# Fitting a Minibinder to a Mercuric Transport Protein

The surface this binder covers is a mostly helical patch, with a hydrophobic phenylalanine and isoleucine flanked by small residues and by a positively charged lysine and arginine. It belongs to the mercuric transport protein periplasmic component from Alphaproteobacteria.

Target sequence: MKKLLILGTGLLVSGVGSSFAAEQKVTLSVPGMYCASCPFIVKGAISRLDGIVSVSADADLRQAVVVFEDTATSLDDILLATKNAGYESELLLADEE

The 63-residue minibinder meets the patch with helices 1 and 3.

Starting binder: DFKKELEDMKEAAKKEFGDAGEEVVEEFEDKYEEYGGDPSDEEAKELQVELADIAQEFHEKYS

All structures and binding changes here are computed, and none has been checked by measurement. Each candidate is built on the best design so far, called the baseline, and compared with it.

## 1. V49→A

Problem: Binder V49, in helix 3, rests against target S47 and R48. Is V49→A a predicted gain, loss or wash?

Solution: A loss. Alanine reaches only R48, probably because it lacks valine's branching methyl groups.

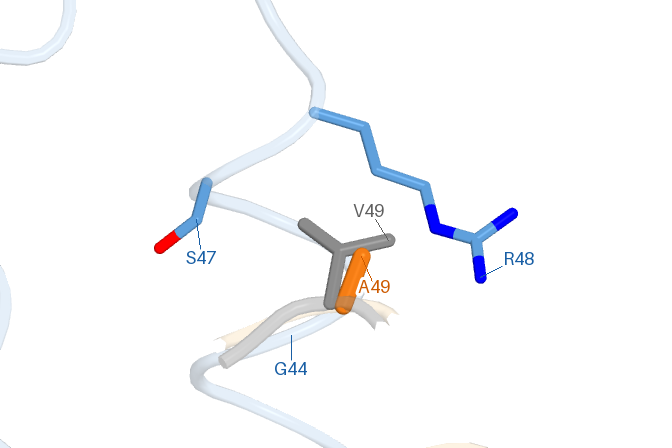
V49→A, with the old side chain gray, the new one orange, and target G44, S47 and R48 blue. In every panel, a dashed line is a polar contact in that particular model; the discussion ignores those that don't recur across predictions.

## 2. M9→I

Problem: Binder M9, in helix 1, lies against target F40. Does M9→I diminish predicted binding?

Solution: Yes. Isoleucine touches target A36 and F40, and new packing appears elsewhere, but binder A12 leaves A36 and binder E16 loses its hydrogen bonds to target S37. The branched residue may shift the binder at their expense.

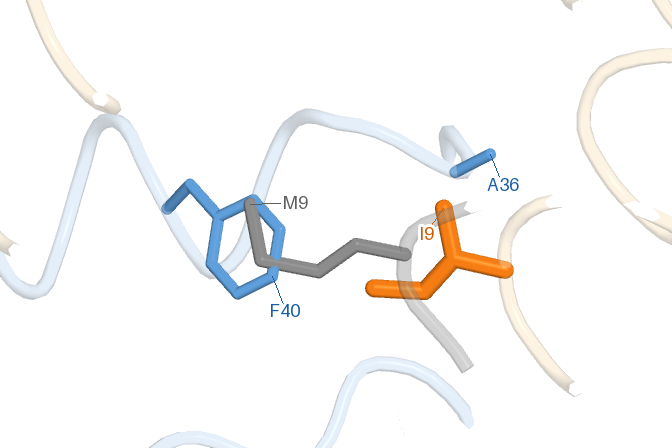
M9→I beside target A36 and F40, with the old binder overlaid on the new pose.

## 3. E5→M

Problem: Binder E5, in helix 1, forms a salt bridge with target K43. Should you prioritize E5→M?

Solution: No; predicted binding falls. Methionine finds no lasting partner, and the lost charge pair apparently outweighs a new contact between binder A55 and target F40.

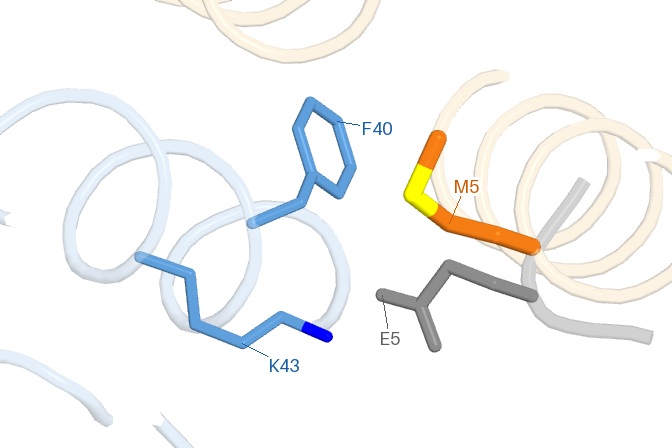
E5→M with target F40 and K43.

## 4. E5→L

Problem: E5→L replaces the same partner of target K43 with a branched hydrophobic residue. Is predicted affinity better than the baseline's?

Solution: No, it is poorer. The binder cannot be placed reliably, plausibly because leucine also cannot form the salt bridge.

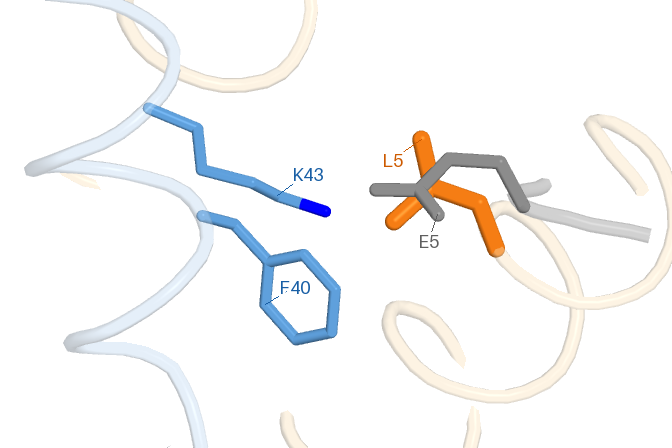
E5→L with target F40 and K43.

## 5. Q56→H

Problem: Binder Q56, in helix 3, touches target I41 and hydrogen-bonds to the backbone of target A85. Does Q56→H compromise predicted recognition?

Solution: No, it improves, and this candidate becomes the baseline. Histidine keeps both interactions and also packs against A85, while binder H59 gains a hydrogen bond to target Y87. The ring seems to add packing surface without giving up polar bonding.

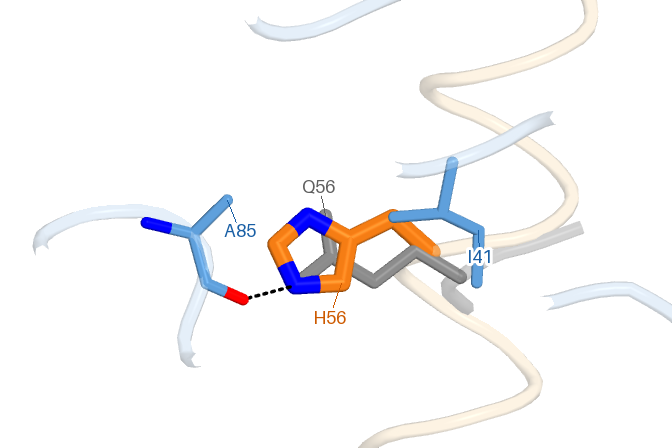
Q56→H with target I41 and A85.

## 6. A55→L

Problem: Binder A55, in helix 3, only grazes target S37 and I41. What do you expect from A55→L: gain, loss or wash?

Solution: A predicted loss. Leucine merely brushes target F40 and I41. Binder E16 and K45 gain hydrogen bonds to the target backbone, but binder Q48 leaves target K43, suggesting that the bulk shifts this binder without seating well.

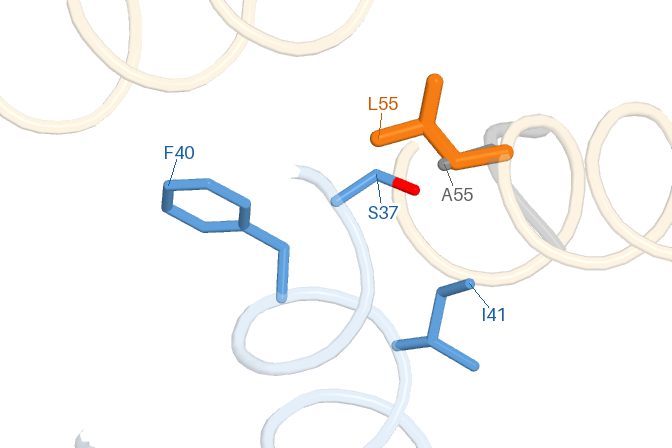
A55→L with target S37, F40 and I41.

## 7. E16→Q

Problem: Binder E16, in helix 1, touches target C35 and hydrogen-bonds to the backbone and side chain of target S37. Is modelled binding diminished by E16→Q?

Solution: Yes, greatly, and no dependable pose emerges. Both of glutamate's carboxylate oxygens accept hydrogen bonds. Glutamine swaps one for a donor and removes the charge, which probably suits this site poorly.

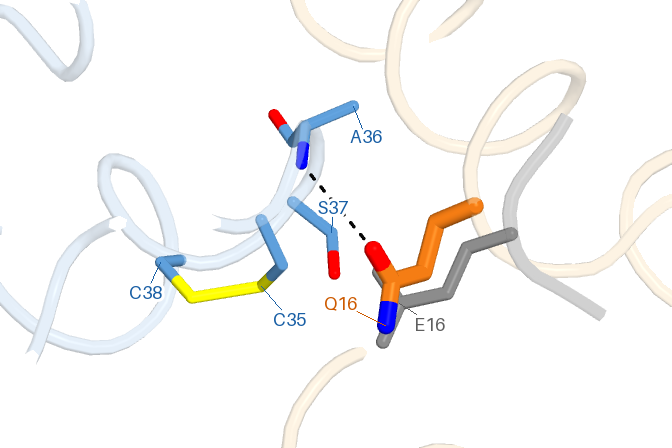
E16→Q with target C35, A36, S37 and C38.

## 8. V49→A

Problem: With H56 in the binder, V49 still meets target S47 and R48. Does V49→A deserve priority in this setting?

Solution: No; predicted binding drops sharply. Alanine hardly reaches R48, binder Q48 loses target K43, and H56 stops packing against target A85. Valine may help seat helix 3 as a whole.

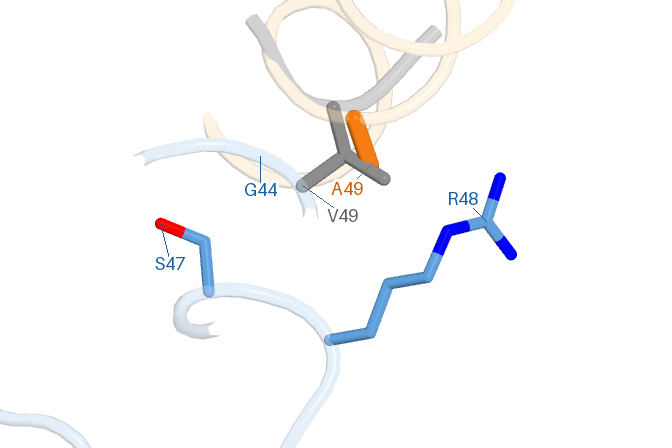
V49→A with target G44, S47 and R48.

## 9. E5→W

Problem: E5→W puts a large aromatic ring where the binder pairs with target K43. Does expected affinity beat the baseline's?

Solution: No, it is far poorer, and the binder's placement is uncertain. Three uncharged replacements of different shapes have all lost, which points to a need for the negative charge.

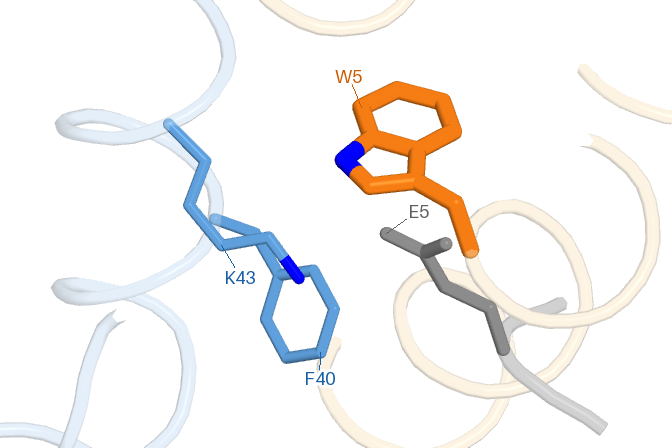
E5→W with target F40 and K43.

## 10. E27→R, D41→K and A55→L

Problem: Binder E27 (helix 2) and D41 (helix 3) have no persistent target contact, while A55 skims target S37 and I41. Do E27→R, D41→K and A55→L together compromise predicted recognition?

Solution: No, it improves, and all three enter the baseline. L55 now nestles against target S37, F40 and I41, while binder R27 and K41 make no lasting contact. Leucine alone lost on the same baseline, so one or both charge reversals appear to matter, though the contacts do not show how.

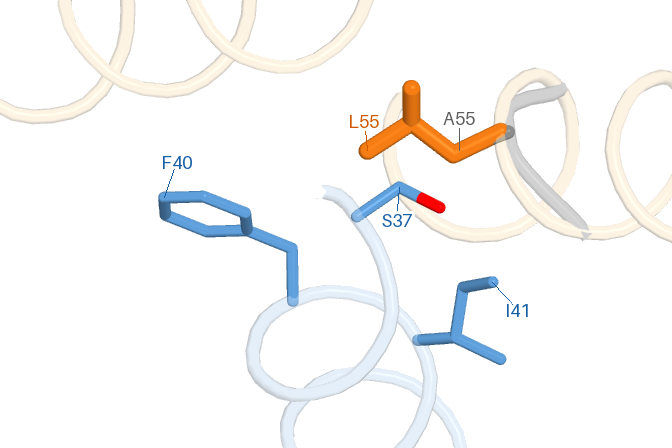
A55→L with target S37, F40 and I41.

## 11. Q48→W

Problem: Binder Q48, in helix 3, leans on target K43. Is Q48→W a computed gain, loss or wash?

Solution: A loss. Tryptophan keeps K43 and reaches target F40, as does binder L51, and binder H59 gains a hydrogen bond to target S37. However, binder D8 and A12 lose F40, and H56 loses target I41. The large ring may displace better-fitting contacts.

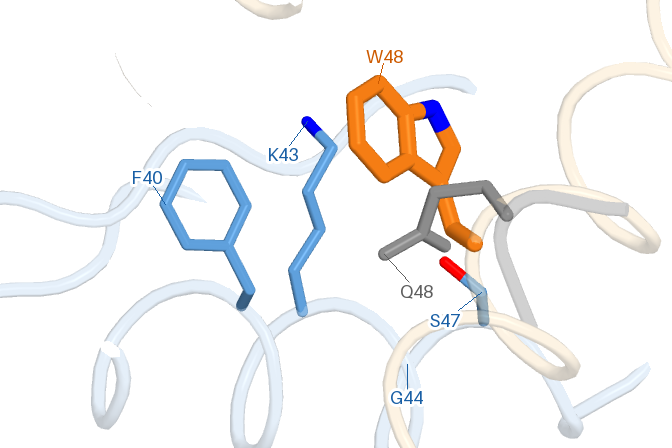
Q48→W with target F40, K43, G44 and S47.

## 12. D8→E, A12→S and L55→E

Problem: Binder D8 and A12, in helix 1, join L55 around target F40. A12 also touches target A36, and L55 meets target S37 and I41. Do D8→E, A12→S and L55→E diminish predicted binding?

Solution: Yes, severely, leaving no trustworthy pose. Added polarity and charge against a hydrophobic patch is a likely cause, but no single mutation can be blamed.

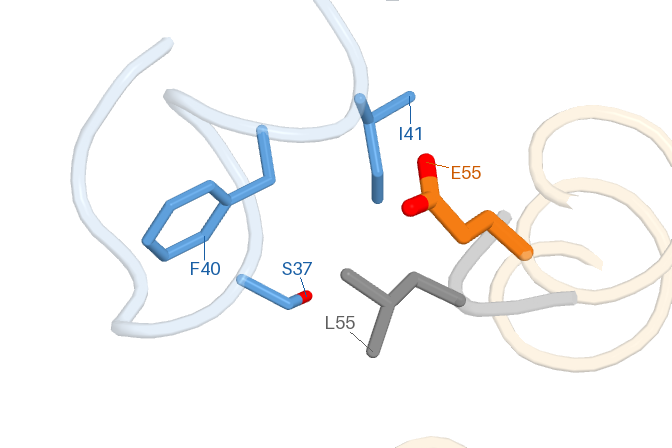
L55→E beside target S37, F40 and I41, with the candidate overlaid on the earlier design's pose.

## 13. D8→M

Problem: Binder D8 sits against target F40. Should you favor D8→M when choosing binders to make?

Solution: There is no particular reason to; predicted binding is about unchanged, and the baseline keeps D8. Methionine also touches F40, suggesting that this position does not depend on charge.

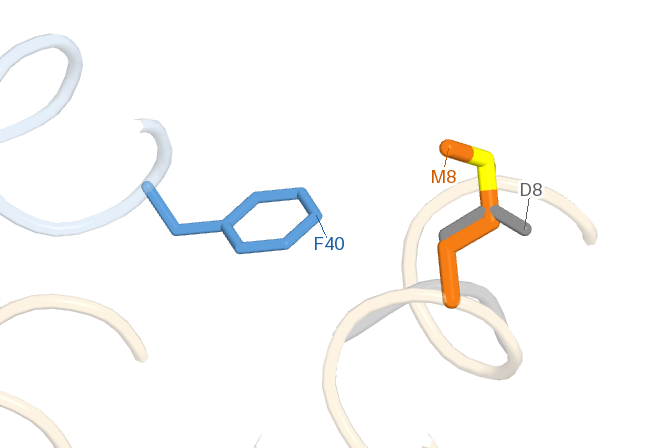
D8→M with target F40.

## 14. V49→A

Problem: The baseline now includes R27, K41 and L55, and its V49 still contacts target S47 and R48. Does V49→A give better predicted affinity here?

Solution: No, much poorer. Alanine keeps only R48. New contacts from binder E5 and Q48 to target F40 apparently cannot replace valine's packing.

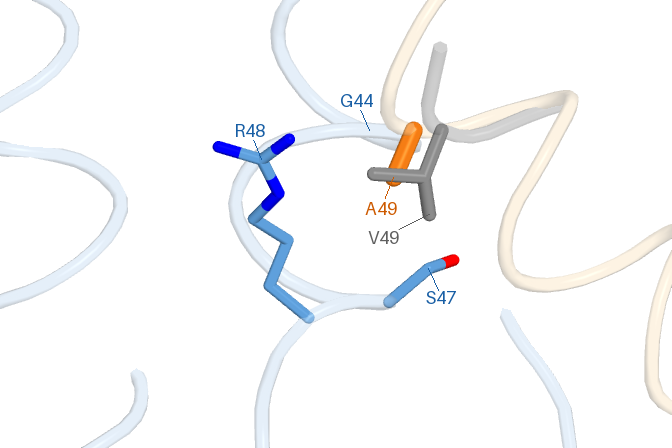
V49→A with target G44, S47 and R48.

## 15. D53→E

Problem: Binder D53, in helix 3, makes a salt bridge with target R48. Does D53→E compromise modelled recognition?

Solution: No, it is essentially unaffected, and the baseline keeps D53. The bridge survives, presumably because flexible side chains absorb the extra length.

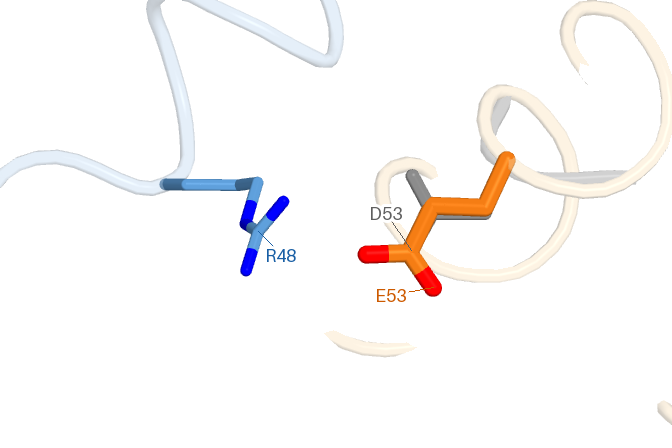
D53→E with target R48.

## 16. A52→G

Problem: Binder A52, in helix 3, lightly brushes target F40, I41 and G44. Is A52→G predicted to be a gain, loss or wash?

Solution: A gain, and it joins the baseline. Glycine grazes only F40 and I41, while binder E5 gains packing against F40. Glycine usually costs helix stability, but removing the methyl may let the helices settle closer. The contacts alone do not establish this.

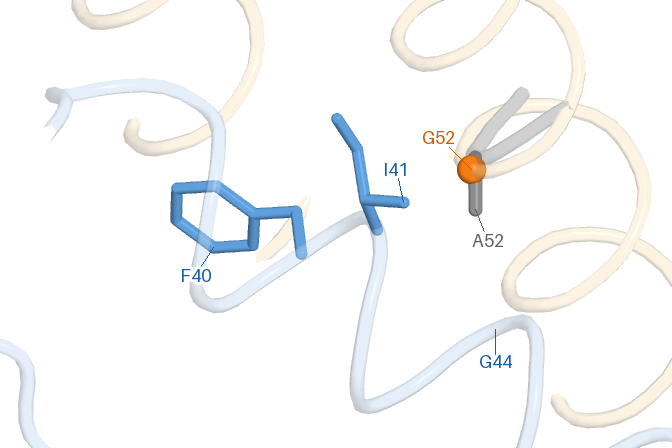
A52→G with target F40, I41 and G44.

## What this target wants from a binder

The best design carries E27→R, D41→K, A52→G, A55→L and Q56→H. It is predicted to bind far better than the starting binder, with a confidently modelled interface.

Final binder: DFKKELEDMKEAAKKEFGDAGEEVVERFEDKYEEYGGDPSKEEAKELQVELGDILHEFHEKYS

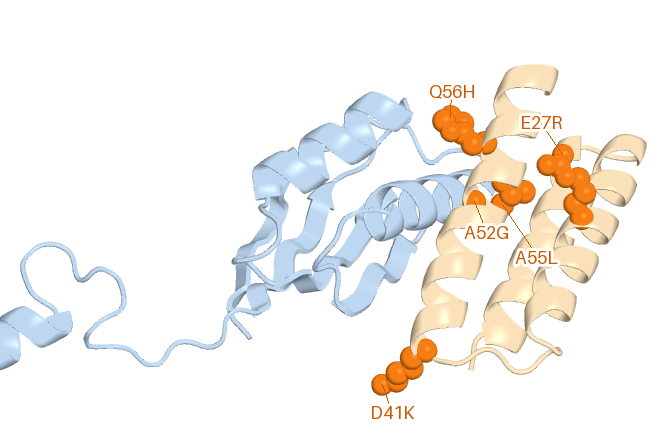
The final complex, with the target pale blue, the binder pale orange, and side chains that differ from the start as orange spheres.

The predictions favor close packing around target F40 and I41. Binder M9, A12 and L55 supply nonpolar surface there, although L55 was favored only alongside R27 and K41. Glycine is preferred to alanine at binder position 52. Binder H56 and H59 combine packing on I41 with hydrogen bonds to target A85 and Y87, respectively.

Around that center, the predictions favor glutamate at binder position 5 for target K43, glutamate at 16 for target S37, and valine at 49 against target S47 and R48. Either acidic residue serves at binder position 53, and position 8 accepts aspartate or methionine.

They argue against neutralizing binder E5 or E16, shrinking V49, placing isoleucine at 9 or tryptophan at 48, and making several of the residues facing target F40 more polar at once.